Substitutions in a minibinder directed at an Actinoplanes ABM domain-containing protein

The target was an ABM domain-containing protein from Actinoplanes, possibly represented here by a single domain. The site combined a helical surface with neighbouring loop and strand residues.

Target sequence: MAVFRILEATARPGAVARLSDLVVRQEQDIVARAPGIVFVQSLRSGDRVMAVSSWASVEDMQRYLDRPETGDFYRALPELLMGVPSVRTYEVISP

Starting 65-residue minibinder: MVKDQIKDVEEQIYKYGSLFKYYLTHGKRPPGVPESLGVEEVLAEIQKLYKELNRLEKELEELEN

Here is the predicted structure of the unmutated complex.
Amino acid sequence: MAVFRILEATARPGAVARLSDLVVRQEQDIVARAPGIVFVQSLRSGDRVMAVSSWASVEDMQRYLDRPETGDFYRALPELLMGVPSVRTYEVISP
Amino acid sequence: MVKDQIKDVEEQIYKYGSLFKYYLTHGKRPPGVPESLGVEEVLAEIQKLYKELNRLEKELEELEN
Repeated sequence: MAVFRILEATARPGAVARLSDLVVRQEQDIVARAPGIVFVQSLRSGDRVMAVSSWASVEDMQRYLDRPETGDFYRALPELLMGVPSVRTYEVISP
Repeated sequence: MVKDQIKDVEEQIYKYGSLFKYYLTHGKRPPGVPESLGVEEVLAEIQKLYKELNRLEKELEELEN
């Protein structure tokens, strides 16, 4: 089943550039090359950064989430954050 | 001594960071973690540990200069 995973994070004051760079690097170096990836986009509005990814299957998404490099990404976030990110997973319901 | 403290803080950052990762990748509390240690509490602890690490690293830099 195809899914979207959406992470939205708010940067601490002065940290939006670092947070944006971290998210964009994760997208370019890891997510965009991951087996099963369908769509990626990193977005920003002020201090909020959104990482959008779409996967051919939940299993492909989970394999990405389980990679050591992805663990490194999530462990790097807290230093830059104003609060807990929103993470949502959606099934694709349009043809 | 300061190097030992830095290592201890780095280990704690890694432990709490792994809990943070679990919360965000699984959407639920990790097994064996008390209900009082939610994702907000984990984030706050990591941020506190990063402040302590920064303090210790500056202290070490002074000793080695």

Initially, binder helix 1 placed Phe20 against target Leu77, Pro78, Leu81 and Pro85, and grouped Lys21, Leu24 and Thr25 around target Tyr74. Helix 2 lay along the target from Pro78 to Val84. All structures and outcomes were computed, not measured, with each change judged by its predicted interface. Every round altered the best binder so far, termed the baseline.

1. Leu24Tyr/Ile46Lys/Tyr50Phe/Lys51Glu was predicted to diminish binding greatly. In the baseline, Leu24 of helix 1 lay against target Tyr74, Pro85 and Val87, while Ile46 and Tyr50 of helix 2 touched target Pro78 and Glu79, respectively; Lys51 had no stable partner. The variant could not be placed reliably on the target. Crowding at position 24 or a charge beside the proline may have contributed, but no single cause was isolated.

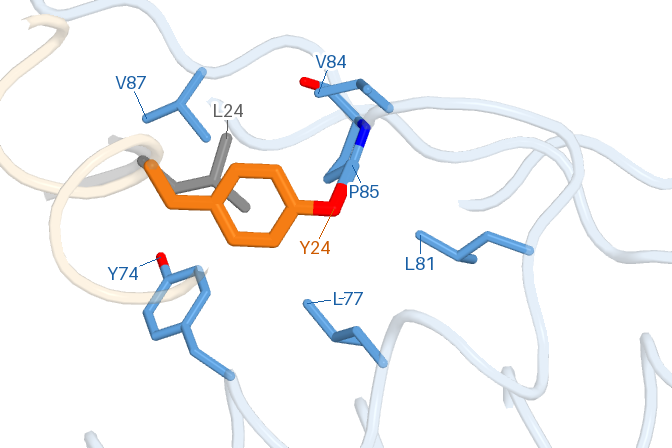
Leu24Tyr, with the old side chain in gray, the new one in orange and target residues, including Tyr74, Pro85 and Val87, in blue. Only one of the repeated predictions is pictured each time, with dashes for its possible hydrogen bonds; the text counts only contacts that most of the models share.

2. Glu40Tyr, in helix 2, scored below the baseline. Both side chains rested on target Val84, and binder Tyr50 gained a hydrogen bond to the backbone of target Arg75. These contacts did not explain the decline.

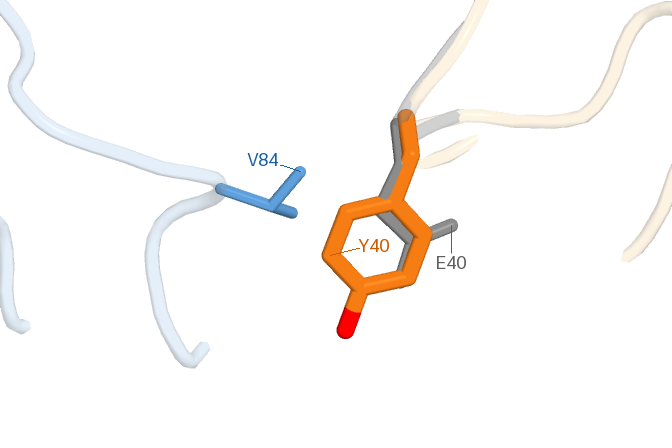
Glu40Tyr beside target Val84.

3. With Leu24Met, in helix 1, the modelled interface improved, and this variant became the baseline. Methionine kept the backbone hydrogen bond to target Arg5 and the packing against Tyr74 and Pro85, but gave up the contact with Val87. Its flexible, unbranched side chain may have fitted this nonpolar patch more comfortably than leucine did.

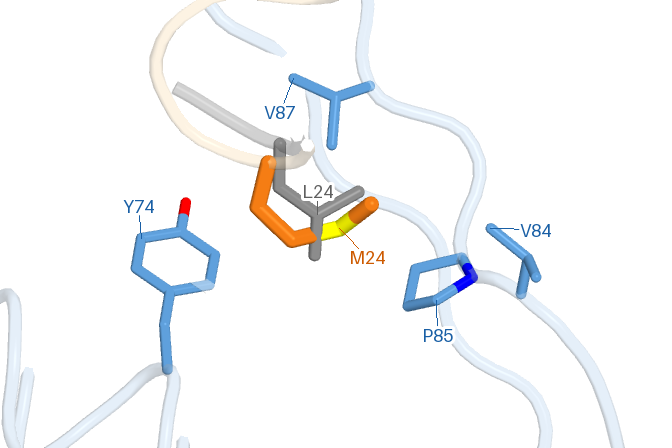
Leu24Met with target Tyr74, Val84, Pro85 and Val87.

4. Tyr14Phe/Ser18Ala/Glu40Asp/Gln47Met came out far behind in the prediction, with no dependable binding geometry. In the baseline, Tyr14 and Ser18 of helix 1 lay by target Arg75, and Glu40 touched target Val84. Gln47 of helix 2 hydrogen-bonded to the target backbone at Pro78 and Leu81. Methionine cannot donate such bonds through its side chain, a plausible cost, although the two lost hydroxyls or the shorter acid could also have mattered.

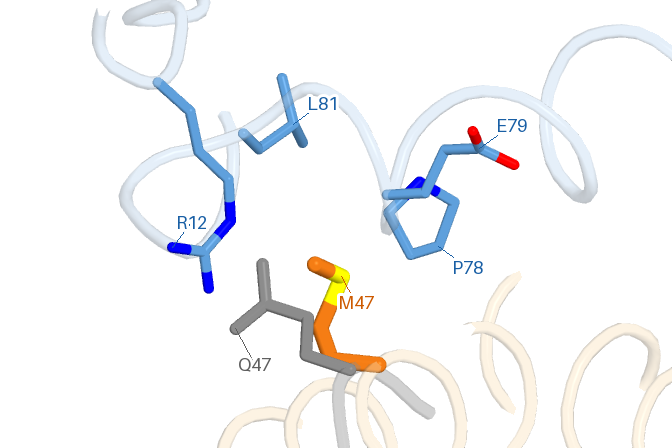
Gln47Met with target Arg12, Pro78, Glu79 and Leu81.

5. Gly17Ala, in helix 1, scored about level with the baseline and was not retained. Glycine only grazed target Arg75, whereas the added methyl group packed against it. A small side chain apparently fitted here without offering a clear advantage.

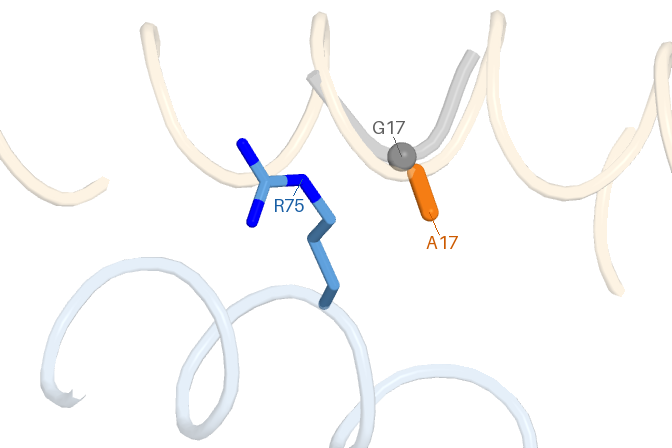
Gly17Ala next to target Arg75.

6. Phe20Trp/Lys21Tyr, both in helix 1, was expected to enhance affinity and was carried forward. Trp20 kept target Pro78, Leu81 and Pro85 as neighbours, exchanged Leu77 for Tyr74, and hydrogen-bonded to the Tyr74 backbone. Tyr21 preserved the lysine's contacts with target Gly71 and Tyr74 and added a hydrogen bond to the Leu65 backbone. Binder Tyr14 also gained a backbone hydrogen bond to target Arg75. Rings bearing hydrogen-bond donors may have suited this mix of nonpolar surface and accessible backbone, but neither substitution was tested alone.

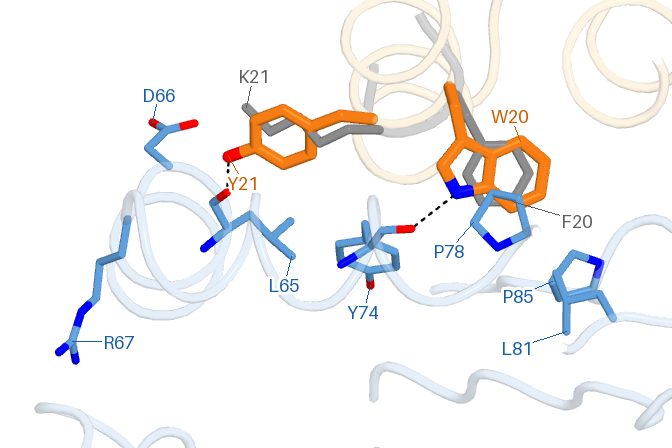
Phe20Trp/Lys21Tyr among target residues including Leu65, Tyr74, Pro78 and Pro85.

7. Glu57Lys, in helix 2, left predicted binding essentially unchanged, and the baseline stood. Neither residue engaged the target consistently, which probably explained the tolerance of a charge reversal. A close approach of like charges between binder Lys51 and target Arg12 disappeared, without evident benefit.

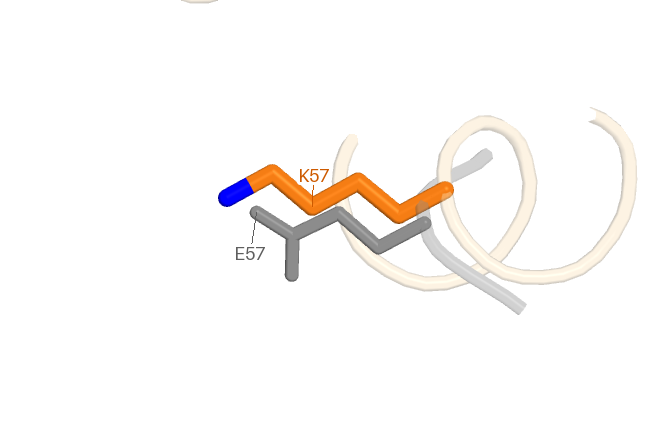
Glu57Lys, with no target residue near enough to be drawn.

8. The modelled interface deteriorated sharply with Tyr14Leu/Gly17Val/Tyr21Phe/Lys51Phe, and no reliable complex emerged. The substitutions removed the Tyr14 ring from beside target Arg75 and put a branched side chain at nearby position 17. They also deleted the Tyr21 hydroxyl, the likely donor to the target Leu65 backbone. Any relief from removing the Lys51 charge near target Arg12 was presumably outweighed.

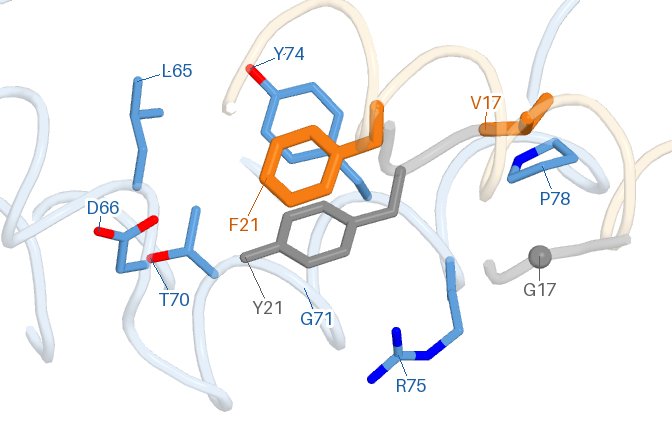
Tyr21Phe/Gly17Val with target residues including Leu65, Gly71, Tyr74 and Arg75.

9. Tyr14Phe/Gly17Tyr/Ile46Arg/Tyr50Thr scored far below the baseline. Tyr14 and Gly17 had faced target Arg75, while Ile46 and Tyr50 had covered target Pro78 and Glu79. The variant's position was too uncertain to assign new contacts. A ring in place of glycine could have pushed helix 1 away, and arginine may have been poorly suited to the nonpolar proline.

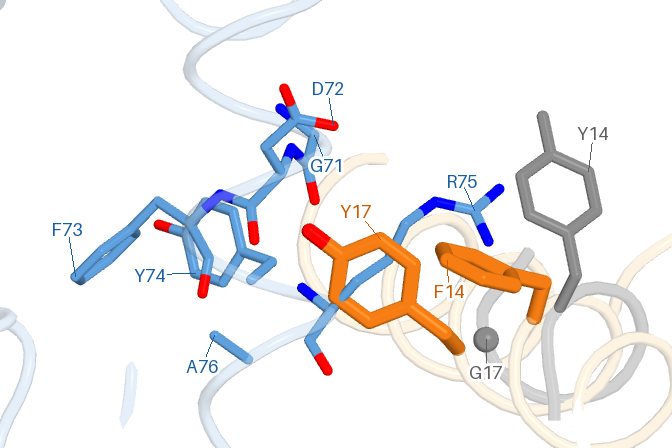
Gly17Tyr/Tyr14Phe, superimposed on the baseline pose, near target residues Gly71 to Ala76.

10. Met1Ser/Ser18Asp/Tyr50Glu/Lys51Glu came out roughly even in the prediction and was not adopted. Asp18 turned the serine's hydrogen bond with target Arg75 into a salt bridge, and Glu51 formed another with target Arg12. Glu50 still touched target Glu79 but brought a like charge beside it, while position 1, in the terminal loop, remained unengaged. Favourable and unfavourable charge effects may have cancelled, or each may have been small.

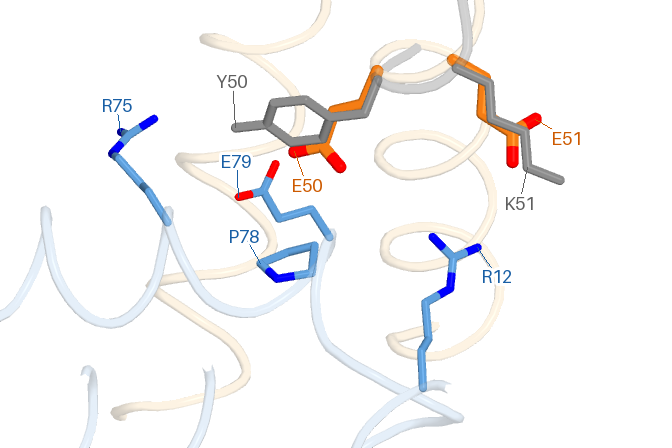
Tyr50Glu/Lys51Glu with target Arg12, Arg75, Pro78 and Glu79.

11. Gly17Asn alone was expected to reduce affinity severely. Asparagine packed against target Arg75, but binder Tyr14 lost both its packing and its backbone hydrogen bond there, and binder Ser18 lost its hydrogen bond too. Since alanine had been tolerated in round 5, the larger, polar side chain probably disturbed the seating of the arginine against helix 1.

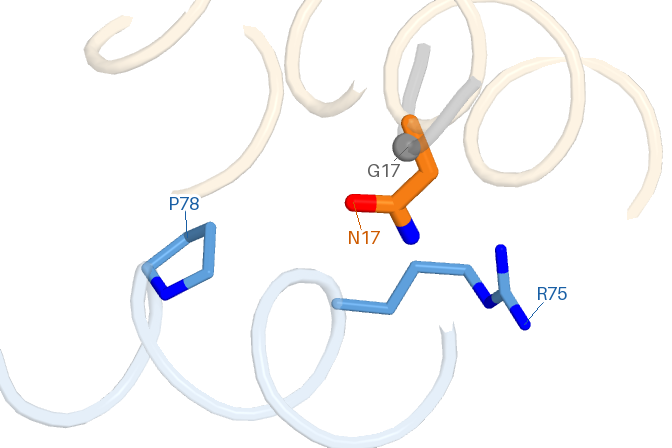
Gly17Asn beside target Arg75 and Pro78.

12. Lys51Glu by itself, in helix 2, made no appreciable difference to the prediction and was not kept. It replaced a like-charge pairing with target Arg12 by a salt bridge. Surface ion pairs often contribute little because water competes for both partners, which may have applied here.

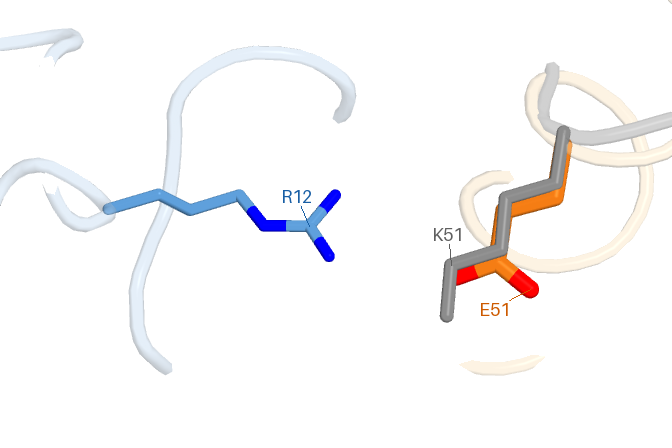
Lys51Glu opposite target Arg12.

13. Trp20Phe/Ile46Ala/Tyr50Trp/Lys51Glu was predicted to boost binding and became the baseline. Phe20 gave up the hydrogen bond to target Tyr74 but regained contact with Leu77. Ala46 and Trp50 still touched target Pro78 and Glu79, respectively, and Glu51 paired with target Arg12. Binder Tyr21 and Gln47 gained packing against target Thr70 and Pro78, respectively, while Tyr14 lost its backbone hydrogen bond to target Arg75. A smaller residue at 46 and a larger ring one turn away may have let helix 2 settle better, although the gain could be assigned only to the combination.

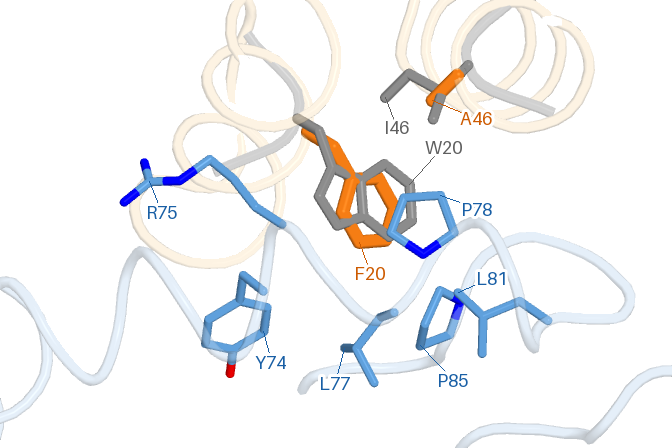
Trp20Phe/Ile46Ala with target residues including Tyr74, Leu77, Pro78 and Leu81.

14. Ser18Arg, in helix 1, came out behind in the prediction. The serine's hydrogen bond to target Arg75 gave way to two neighbouring positive charges, and binder Phe20 lost contact with target Tyr74. Repulsion was a likely cause, consistent with the tolerance of aspartate here in round 10.

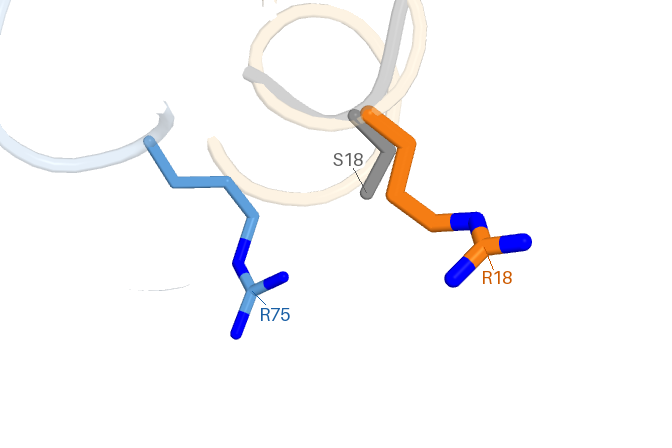
Ser18Arg alongside target Arg75.

15. Leu19Ile, in helix 1, scored on a par with the baseline, which was retained. Neither isomer made a lasting contact with the target, so moving the side-chain branch presumably had little bearing on the interface.

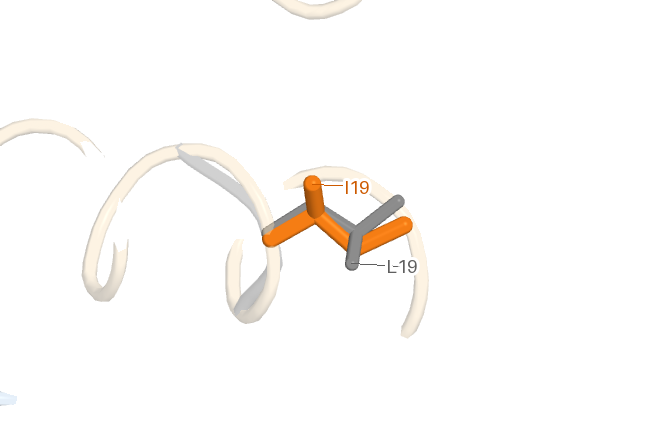
Leu19Ile, with no target residue within drawing distance.

16. Gly17Trp/Gln47Val/Trp50Asn/Glu51Gly was predicted to diminish binding drastically and yielded no trustworthy arrangement of the chains. In helix 2, it removed the amide that bonded to the target backbone at Pro78 and Leu81, the ring against target Glu79 and the acid paired with target Arg12. These losses, or crowding of target Arg75 by Trp17, could have been responsible.

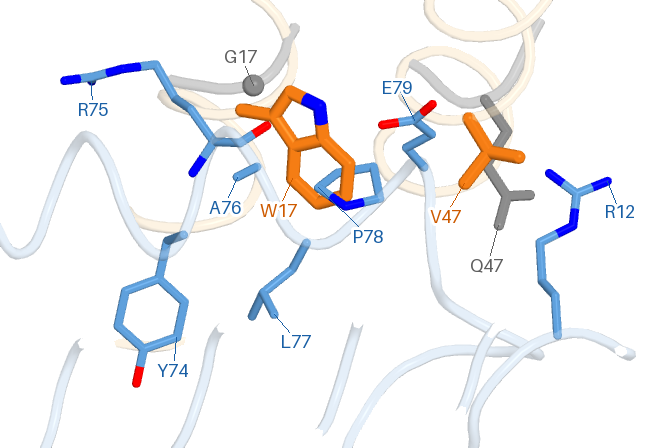
Gln47Val/Gly17Trp, overlaid on the baseline pose, with target residues including Arg12, Arg75, Pro78 and Glu79.

17. With Phe20Arg/Tyr21Leu/Glu40Arg/Leu43Tyr, the modelled interface deteriorated greatly, leaving the binding mode unresolved. Arg20 introduced a charge where phenylalanine had filled the nonpolar patch around target Leu77 and Leu81, and Leu21 lacked a hydroxyl for the target Leu65 backbone. In helix 2, Tyr43 added bulk where leucine had met target Pro78, Gly83 and Val84, whereas Glu40 had only brushed Val84. Burying a charge at position 20 was one plausible penalty among several.

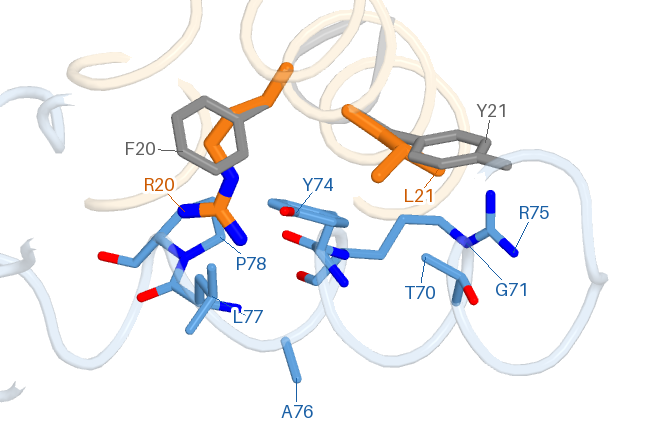
Phe20Arg/Tyr21Leu, placed on the baseline pose, with target residues including Thr70, Tyr74, Leu77 and Pro78.

18. Asn54Gly, in helix 2, was expected to leave affinity about the same and was not carried forward. The hydrogen bond to target Glu79 vanished and glycine supplied no replacement, suggesting that this polar contact contributed little.

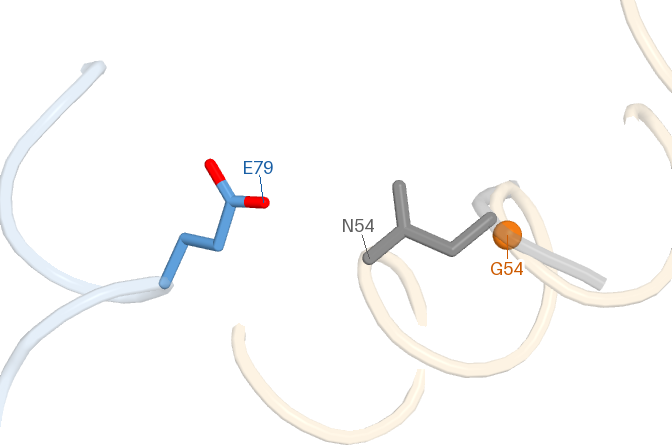
Asn54Gly near target Glu79.

The best design was that of round 13, which scored far above the starting binder and had a confidently predicted interface. It carried Lys21Tyr/Leu24Met/Ile46Ala/Tyr50Trp/Lys51Glu, with position 20 restored to phenylalanine.

Final sequence: MVKDQIKDVEEQIYKYGSLFYYYMTHGKRPPGVPESLGVEEVLAEAQKLWEELNRLEKELEELEN

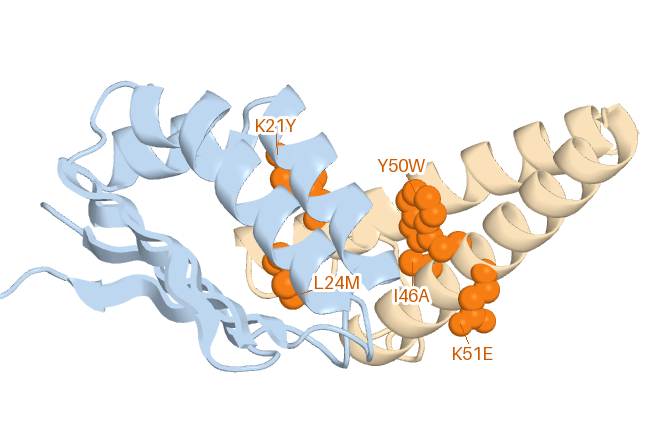
The final complex, with the target in pale blue, the binder in pale orange and side chains differing from the start as orange spheres.

On binder helix 1, the predictions favoured an aromatic residue at 20 for the patch around target Pro78 and Leu81, tyrosine at 21 reaching the target Leu65 backbone, and flexible methionine at 24 against target Tyr74 and Pro85. Target Arg75 was well accommodated by binder Tyr14, glycine or alanine at 17, and a small hydrogen-bond acceptor at 18. On helix 2, the favoured design kept nonpolar Val39 and Leu43 against target Val84 and the Gln47 amide against the target backbone. Small Ala46, aromatic Trp50 and acidic Glu51 were favoured as a group, together with the return to Phe20.

The predictions disfavoured asparagine at 17, and probably other residues larger than alanine there, as well as arginine at 18 and tyrosine at 40. A charge at 20 or 46 and loss of the Tyr21 hydroxyl or Gln47 amide also appeared unfavourable, though only in combinations. Changing the polar contact at 51 or 54 alone did little to predicted binding.